The binder, a nanobody, covered a patch of helix and adjoining loop on a death domain-containing protein from the sponge Amphimedon queenslandica. The surface mixed hydrophobic side chains with charged and polar ones. All structures and binding effects described here were predicted by computation, not measured.

Target sequence: MKQKHVLSGDKELNLDAVTRIFGSSAHHYMLIGNGLGVRTADLMPIPGTADINSRYVFQRWFEANRNISWNTLIKLCDNYPDELGKAKSELLKYIGQSPDSASSDTQQLPN

Starting nanobody: QVQLQESGGGLVQAGGSLRLSCAASGSLSSIILAGWYRQAPGKEREFVATIRDSGRTYYADSVKGRFTISRDNAKNTVYLQMNSLKPEDTAVYYCAVVATDPRRPSIRIRYWGQGTQVTVSS

Here is the predicted structure of the unmutated complex.
Amino acid sequence: MKQKHVLSGDKELNLDAVTRIFGSSAHHYMLIGNGLGVRTADLMPIPGTADINSRYVFQRWFEANRNISWNTLIKLCDNYPDELGKAKSELLKYIGQSPDSASSDTQQLPN
Amino acid sequence: QVQLQESGGGLVQAGGSLRLSCAASGSLSSIILAGWYRQAPGKEREFVATIRDSGRTYYADSVKGRFTISRDNAKNTVYLQMNSLKPEDTAVYYCAVVATDPRRPSIRIRYWGQGTQVTVSS
């Protein structure tokens, strides 16, 4: 029998969460994909579809099942601060960390 | 699993019209995006027109005013009305859709048709 573990705040790392967190950065999907080690060359840059392409990048990342963690996404954002700075803010807000608190704190990130 | 079947291609004189159809069959819950793409000999596949589930449409500059994309949700069919055809419209036309998986609604899958030839003679 599965133990049911319900957490308020939805800190689970899943496709819907990352799609929302990176929503304002969806037009950077090729950069995101390159940083996560997933292919993007077949994703056509059609007007009005960056959200669809971004979701495909994360879908492929989860399917590859390599280094699936919030820390991987934080490192990605840190590598591209001009492009993914807003995404980092949304990410830290979602997992319960502020940027100011994170810089002075050694606490672990939630899984 | 979804299959796409294009129809309506053929040979037409410049200035003429064709209507392409793309019928989607199989297991799908909703089509989020549908579109038409084309590939002429020796060229890369290019975007022609798309329509979203919202009804919003986008067109390549080269076809604006001449082509109209539309969709019949009851038939899961996407159409491309092509008017005022030019020899440079000659290509294989491909239908593509992005749809949700009925068993895993957060998953998006892109499906491609096999293509239909459109040839516009001068």
């Amino acid at each position: 029998m599965k133990q049911k573990h319900v957490l308020s705040g939805d800190k689970e790392l899943n496709l819907d969460a990352v799609t929302r967190i990176f929503g304002s950065s969806a037009h950077h999907y090729m950069l995101i994909g390159n940083g996560l080690g997933v292919r993007t060359a077949d994703l056509m840059p059609i007007p009005g579809t960056a959200d669809i392409n971004s979701r495909y990048v994360f879908q492929r990342w989860f399917e590859a099942n390599r280094n699936i963690s919030w820390n991987t996404l934080i490192k990605l954002c840190d590598n591209y601060p001009d492009e993914l700075g807003k995404a980092k803010s949304e990410l830290l807000k979602y997992i319960g960390q502020s940027p100011d608190s994170a810089s002075s704190d050694t606490q672990q990130l939630p899984n | 699993q979804v299959q796409l079947q294009e129809s309506g291609g053929g040979l037409v004189q410049a200035g003429g019209s064709l209507r392409l159809s793309c019928a989607a069959s199989g297991s799908l819950s909703s089509i989020i995006l549908a579109g038409w793409y084309r590939q002429a000999p020796g060229k890369e596949r290019e975007f022609v027109a798309t329509i979203r589930d919202s009804g919003r449409t986008y067109y390549a500059d080269s076809v604006k005013g001449r082509f109209t994309i539309s969709r019949d949700n009851a038939k899961n069919t996407v159409y491309l009305q092509m008017n005022s055809l030019k020899p440079e419209d000659t290509a294989v036309y491909y239908c593509a859709v992005v749809a949700t998986d009925p068993r895993r609604p957060s998953i998006r899958i892109r499906y491609w048709g096999q293509g239909t030839q459109v040839t516009v003679s001068s």

Numbering runs sequentially along each chain, without an antibody scheme. At the start, the binder's framework residues Tyr37, Phe47 and Trp112 covered the target loop around Met44, Ile46 and Pro47. CDR1 and CDR2 met the stretch from Pro47 to Ile52, while CDR3 lay along the helix carrying Arg55, Tyr56 and Gln59. Every swap was made in the binder, on the best design so far, called the baseline.

## Round 1

Val98Leu and Arg108Glu changed CDR3. Val98 had grazed target Ile52 and Tyr56. Arg108 had packed against target Tyr56 and the like-charged Arg55, with a backbone hydrogen bond to Gln59. With these swaps, the binder was predicted to bind far less tightly. No reliable pose emerged, so the charge reversal, attractive in principle beside Arg55, could not be judged separately.

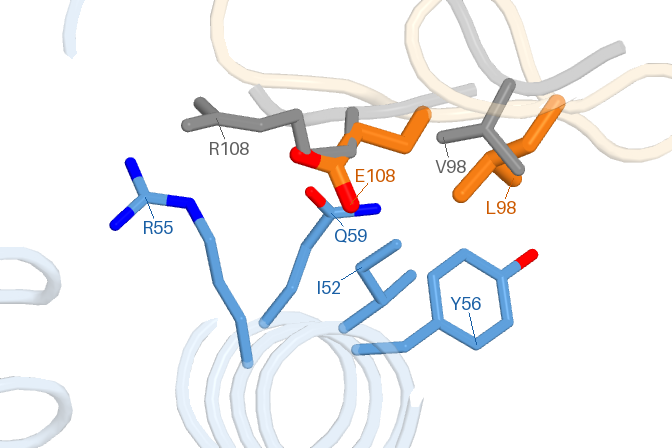
Arg108Glu and Val98Leu near target Ile52, Arg55, Tyr56 and Gln59, with old side chains gray, new ones orange and target residues blue. Dashes in these pictures mark polar contacts in a single prediction; the text follows the consensus of the predictions, so the two can differ.

## Round 2

The binder was changed by Ile107Val and Arg110Met. Ile107 had rested on target Gln59, and Arg110 on Tyr56, to which it made a backbone hydrogen bond. What followed for predicted binding was severe impairment. The model could not place the binder confidently; trimming both CDR3 side chains may have weakened its hold on the helix.

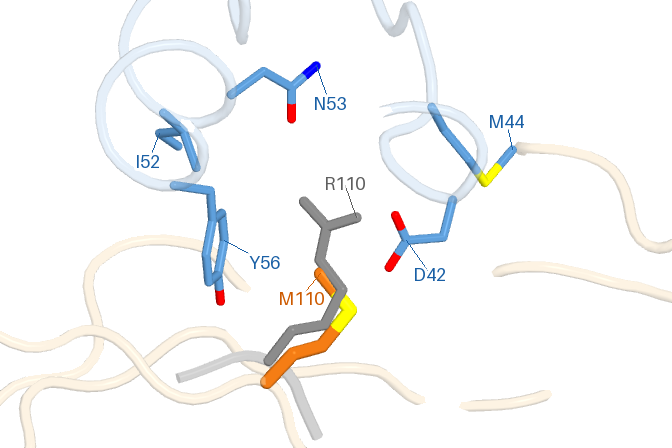
Arg110Met near target Met44, Ile52 and Tyr56.

## Round 3

Ser106Trp and Arg110Gln replaced the residues making backbone hydrogen bonds to target Arg55 and Tyr56, respectively. Relative to the baseline, they greatly weakened the computed association. The pose was uncertain, and either the bulky indole or the lost charge could have been responsible.

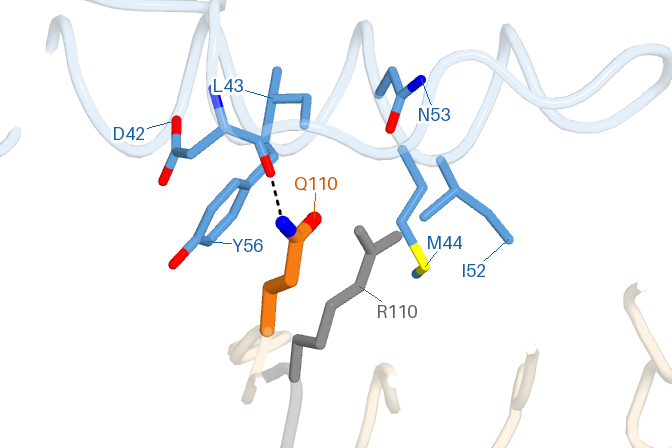
Arg110Gln near target Met44, Ile52 and Tyr56.

## Round 4

Leu33Asn altered a CDR1 residue lying against target Thr49 and Ile52, and Ile109Pro a CDR3 residue that only brushed Tyr56. The pair left the nanobody a stronger predicted binder and became the baseline.

Asn33 kept the contact with Ile52, and Pro109 stayed peripheral. CDR3 shifted its contacts: Pro105 took over the backbone bond to target Arg55, Ser106 met Gln59, and Ile107 moved from Gln59 to Arg55. Binder Tyr37 lost touch with Met44. A reseated loop may explain the gain, though neither swap was tested alone.

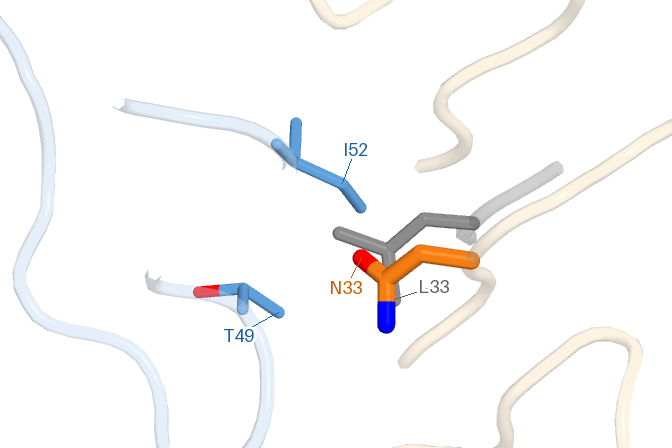
Leu33Asn beside target Thr49 and Ile52.

## Round 5

Arg108Trp and Arg110Pro removed two arginines that, in the new baseline, each made a backbone hydrogen bond to target Tyr56; Arg110 also touched Ile46. With these swaps, the modelled binder appeared to bind less tightly.

Trp108 kept its bond and packed onto target Ile52 and Arg55, but Pro110 merely skimmed Tyr56. The bond to Arg55 returned to Ser106, and binder Arg52 lost contact with target Ile52. Proline lacks a backbone NH, and the contacts lost at position 110 may have outweighed the new packing.

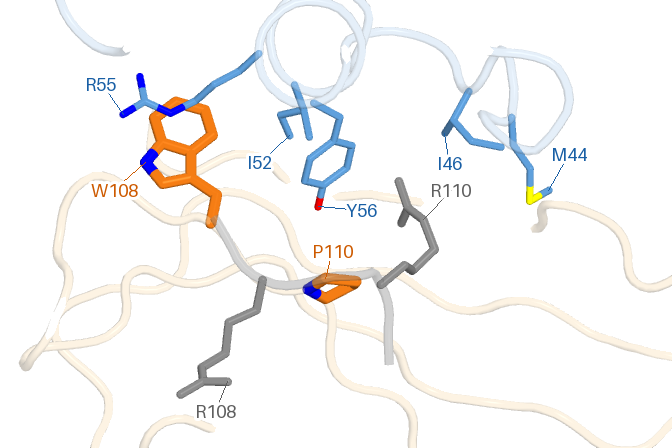
Arg108Trp and Arg110Pro near target Ile46, Ile52, Arg55 and Tyr56.

## Round 6

The binder was changed by Asn33Arg and, in CDR2, Arg52Phe. Both old residues had touched target Ile52, and Arg52 had also formed a salt bridge with Asp51 and a hydrogen bond to the Gly48 backbone. The predicted result was heavy impairment. No dependable pose remained, plausibly because phenylalanine can make neither polar interaction.

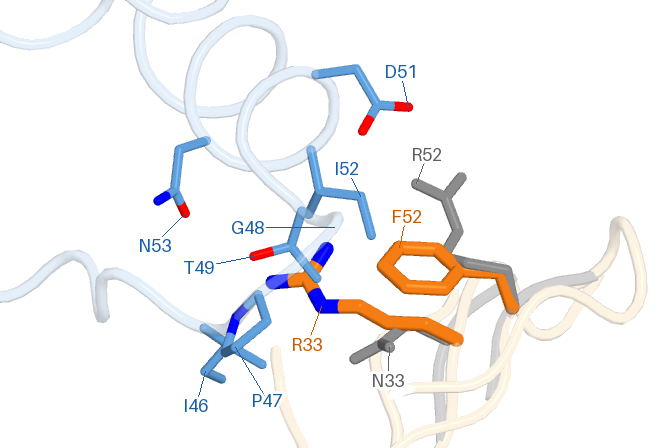
Arg52Phe and Asn33Arg, with the variant laid onto the earlier design's pose, near target Gly48, Asp51 and Ile52.

## Round 7

Arg108Trp returned, this time with Pro109Val. Arg108 had offered a backbone bond to target Tyr56, and Pro109 only a glancing touch there. Relative to the baseline, the pair strengthened the predicted association and was carried forward.

Trp108 packed on target Ile52 and Arg55 and made a backbone bond to Gln59, while Val109 stayed marginal. Ser106 and Ile107 regained their starting partners, and binder Arg52 slipped off target Ile52. An indole can cover a hydrophobic side chain and lie against arginine without charge repulsion. That probably helped, although releasing the proline may also have mattered.

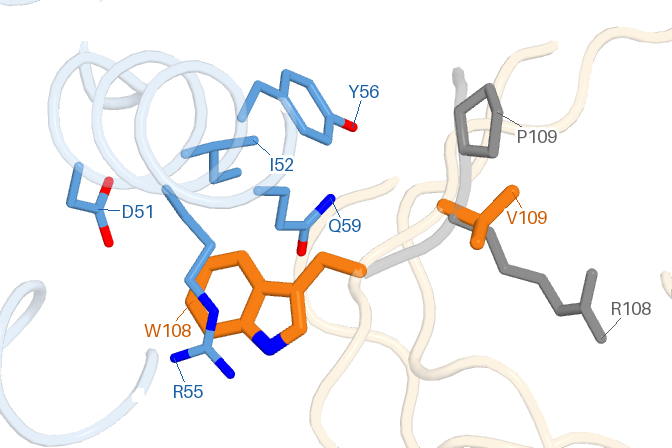
Arg108Trp and Pro109Val near target Ile52, Arg55, Tyr56 and Gln59.

## Round 8

Asn33Val and Ile107Leu replaced residues packed against target Ile52 and Gln59, respectively. They left the nanobody a much weaker binder in the prediction. Both contacts persisted, and Arg110 even gained a backbone bond to target Tyr56, so the contacts did not explain the drop.

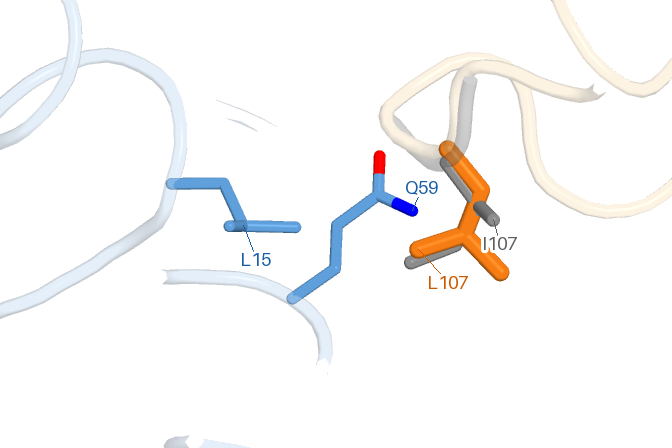
Ile107Leu beside target Leu15 and Gln59.

## Round 9

Arg52Thr removed the side chain linked to target Asp51 and Gly48, and Arg110Glu reversed a charge at the fringe of target Tyr56. With these swaps, the binder was predicted to hold far less tightly. It found no settled pose. Threonine is uncharged and probably too short to replace those links.

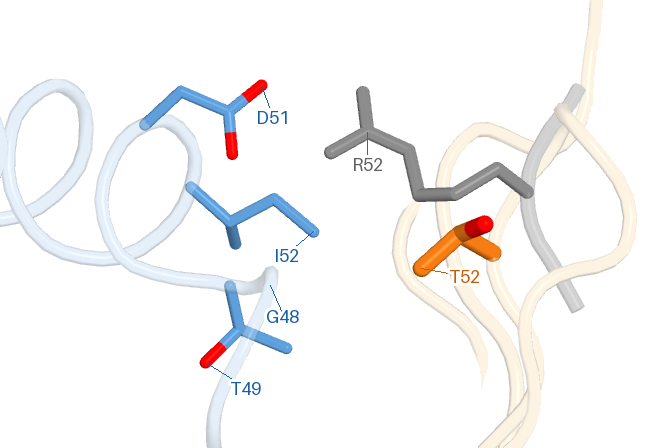
Arg52Thr near target Gly48, Asp51 and Ile52.

## Round 10

The binder was changed by Arg52Val and Trp108His. Arg52 had held target Asp51 and Gly48, while Trp108 had covered Ile52 and Arg55 and bonded to Gln59. Computed binding suffered a large impairment, with no trustworthy pose. Losing the salt bridge was a likely cause, which left the smaller ring's effect unknown.

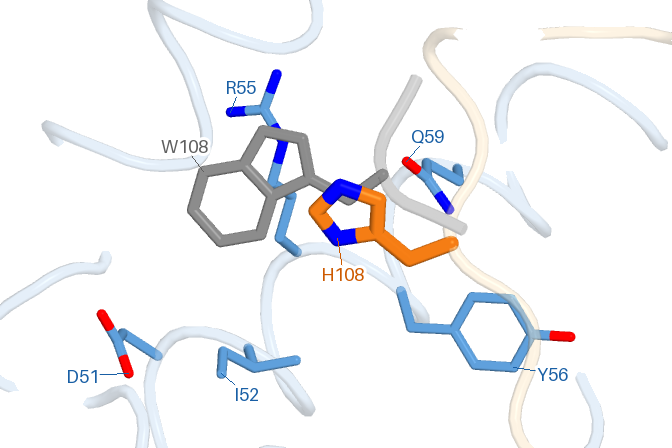
Trp108His near target Ile52, Arg55 and Gln59.

## Round 11

Trp108Tyr exchanged the ring lying over target Ile52 and Arg55, and Arg110Pro replaced a residue now scarcely touching Tyr56. Relative to the baseline, the predicted association was essentially unaltered, and neither swap was kept. Tyr108 preserved tryptophan's contacts, and both new residues packed on target Tyr56. Tyrosine seemed a workable substitute, and proline perhaps cost little because Arg110 had no backbone bond to lose here.

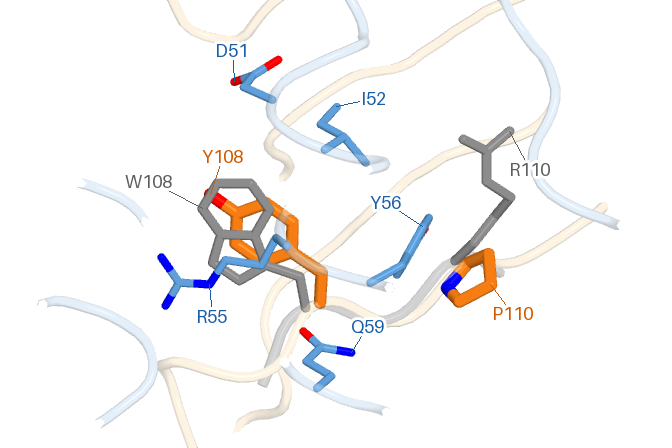
Trp108Tyr and Arg110Pro near target Ile52, Arg55, Tyr56 and Gln59.

## Round 12

Arg52Leu and Trp108Phe replaced the partner of target Asp51 and Gly48 and the indole over Ile52 and Arg55. They left a far weaker predicted binder, without a credible pose. Since the similar tyrosine had been tolerated at 108, suspicion fell mainly on losing Arg52.

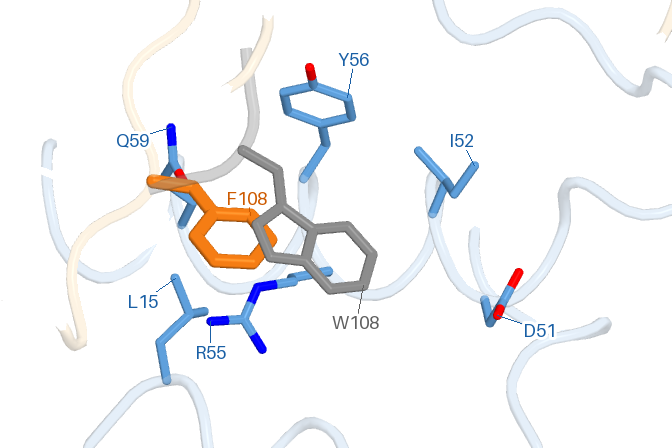
Trp108Phe near target Ile52, Arg55 and Tyr56.

## Round 13

Tyr58Asn changed a CDR2 ring resting on target Pro47 and Gly48, and Arg110Lys a residue at the edge of Tyr56. With these swaps, the modelled binder appeared to bind about as tightly, and the baseline stood. Asn58 still touched Pro47 and hydrogen-bonded to its backbone, perhaps offsetting the lost ring. Lys110 remained peripheral, and binder Arg52 regained contact with target Ile52.

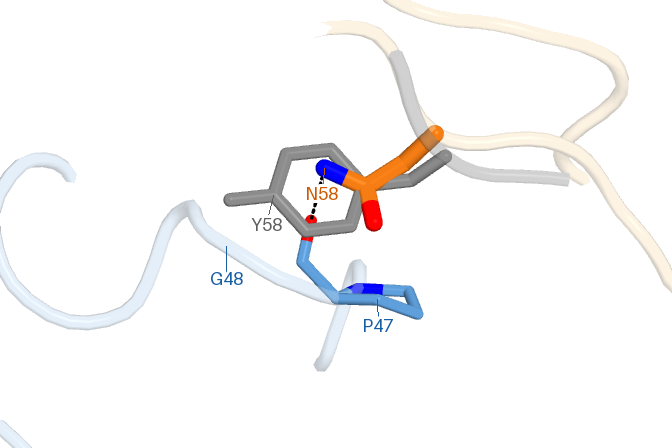
Tyr58Asn beside target Pro47 and Gly48.

## Round 14

The binder was changed by Asn33Glu and Ser106Glu. Asn33 had touched target Ile52, and Ser106 had made a backbone bond to Arg55. What followed for predicted binding was enhancement, and this became the baseline.

Glu33 reached target Thr49 as well as Ile52, and Glu106 kept the backbone bond while extending to Leu15. Binder Thr50 and Arg52 picked up packing on target Ile46 and Ile52, respectively. Longer side chains plausibly widened the interface. Negative charge near Arg55 might also have helped, but neither glutamate formed a salt bridge with the target.

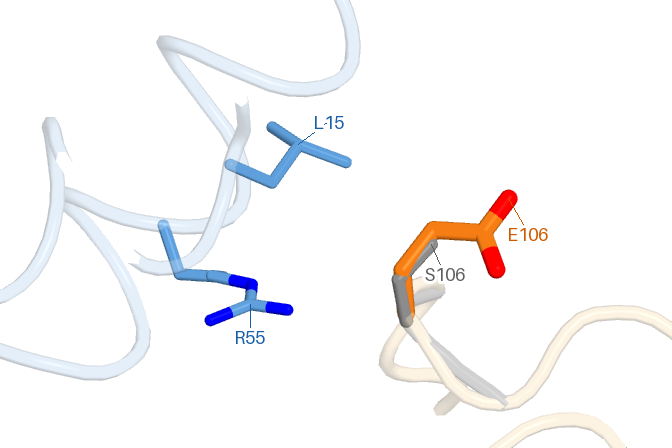
Ser106Glu beside target Leu15 and Arg55.

## Round 15

Arg52Glu reversed the charge paired with target Asp51, and Trp108Leu removed the ring covering Ile52 and Arg55. Relative to the baseline, they sharply weakened the computed association. No convincing pose was found. Glutamate would be expected to repel Asp51, and leucine offers less packing surface.

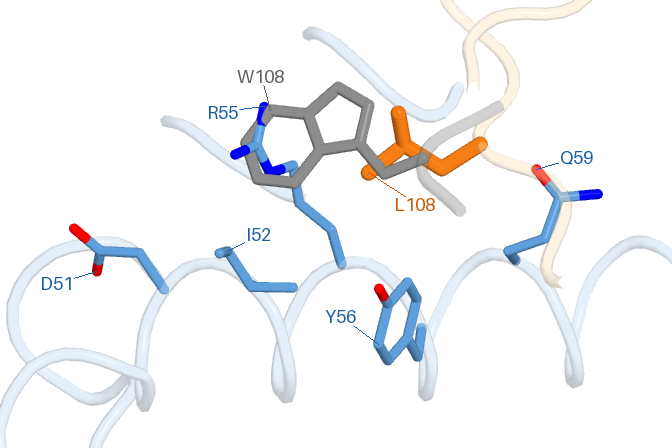
Trp108Leu near target Ile52, Arg55 and Gln59.

## Round 16

Arg52Gly and Tyr58Leu altered the CDR2 residues that together held target Pro47, Gly48, Asp51 and Ile52. They left the nanobody a much weaker predicted binder, with an unresolved pose. Glycine has no side chain, so the polar anchor was presumably gone.

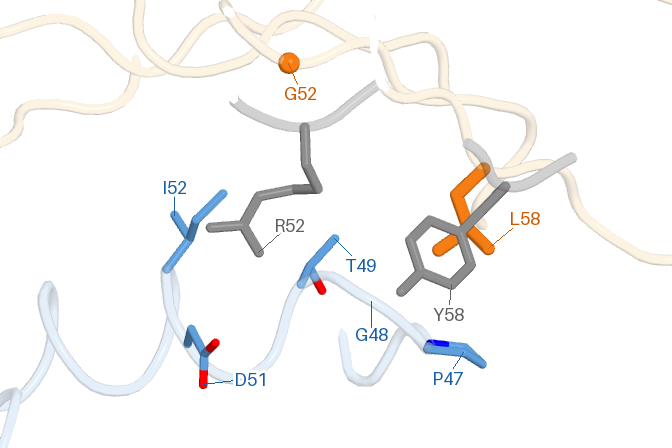
Arg52Gly and Tyr58Leu near target Pro47, Gly48, Asp51 and Ile52.

## Round 17

Asp53Asn changed a CDR2 residue with no lasting target contact, and Arg110Pro one that lightly touched target Met44 and Tyr56. With these swaps, predicted binding was far looser. Pro110 packed on Tyr56 and Asn53 stayed clear of the target, but binder Thr50 and Arg52 lost their packing on target Ile46 and Ile52. Given the tolerance for proline in round 11, Asp53 may have supported CDR2 indirectly, though the baselines differed.

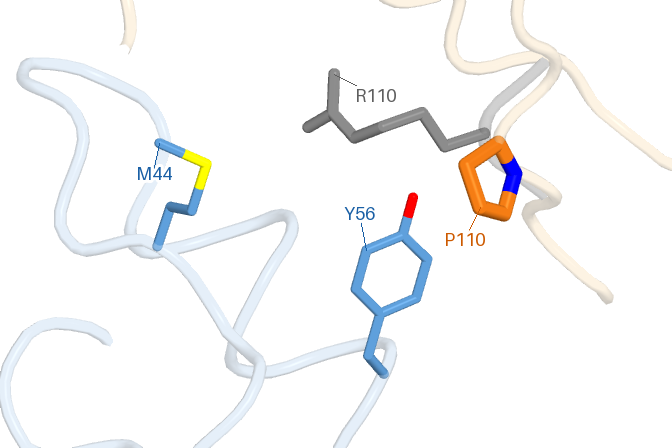
Arg110Pro beside target Met44 and Tyr56.

## Round 18

The binder was changed by Val98Ile and Arg110His. Val98 now packed on target Ile52, while Arg110 skirted Met44 and Tyr56. The computed consequence was severe impairment, with no reliable pose. As in round 1, a larger residue at 98 may have crowded the interface, though histidine could equally have been responsible.

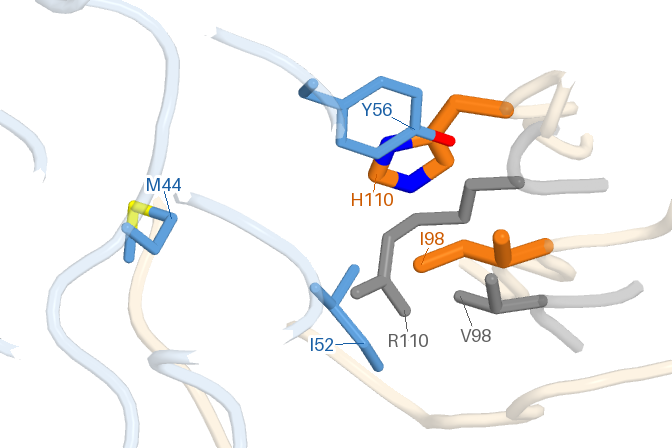
Val98Ile and Arg110His near target Met44, Ile52 and Tyr56.

## What the target wanted

The best design came from round 14 and carried Leu33Glu, Ser106Glu, Arg108Trp and Ile109Val relative to the start. It was predicted to bind far better than the starting nanobody, with a confidently modelled interface.

Final sequence: QVQLQESGGGLVQAGGSLRLSCAASGSLSSIIEAGWYRQAPGKEREFVATIRDSGRTYYADSVKGRFTISRDNAKNTVYLQMNSLKPEDTAVYYCAVVATDPRRPEIWVRYWGQGTQVTVSS

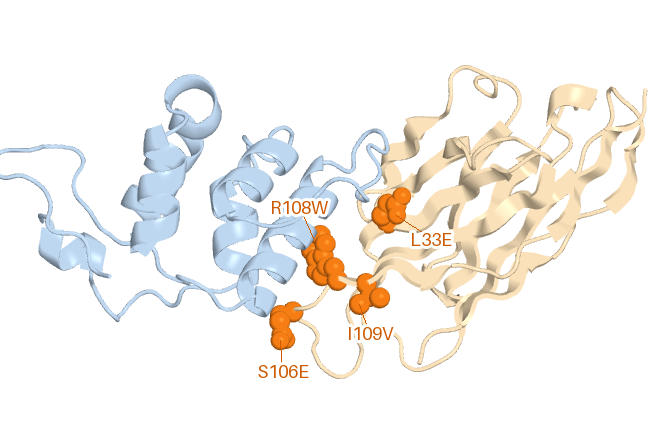
The final complex, with the target pale blue, the binder pale orange and side chains that differ from the start as orange spheres.

The predictions favored arginine at binder position 52, pairing with target Asp51 and bonding to the Gly48 backbone. Every variant lacking it lost its pose, although each carried a second swap. They also favored a large aromatic, tryptophan or tyrosine, at 108 over target Ile52 and Arg55, and glutamates at 33 and 106, as a pair, reaching Thr49 and Leu15.

Packing completed the modelled interface: binder Ile32 and Val98 on target Ile52, Ile107 on Gln59, and Tyr37, Phe47, Thr50, Tyr58 and Trp112 along the loop from Met44 to Gly48. Asparagine at 58 with lysine at 110 was tolerated.

Above all, the predictions argued against replacing Arg52. More tentatively, since swaps always came in pairs, they discouraged enlarging Val98, altering Ile107 or Asp53, and removing the positive charge at 110, which was tolerated only when proline there accompanied Tyr108.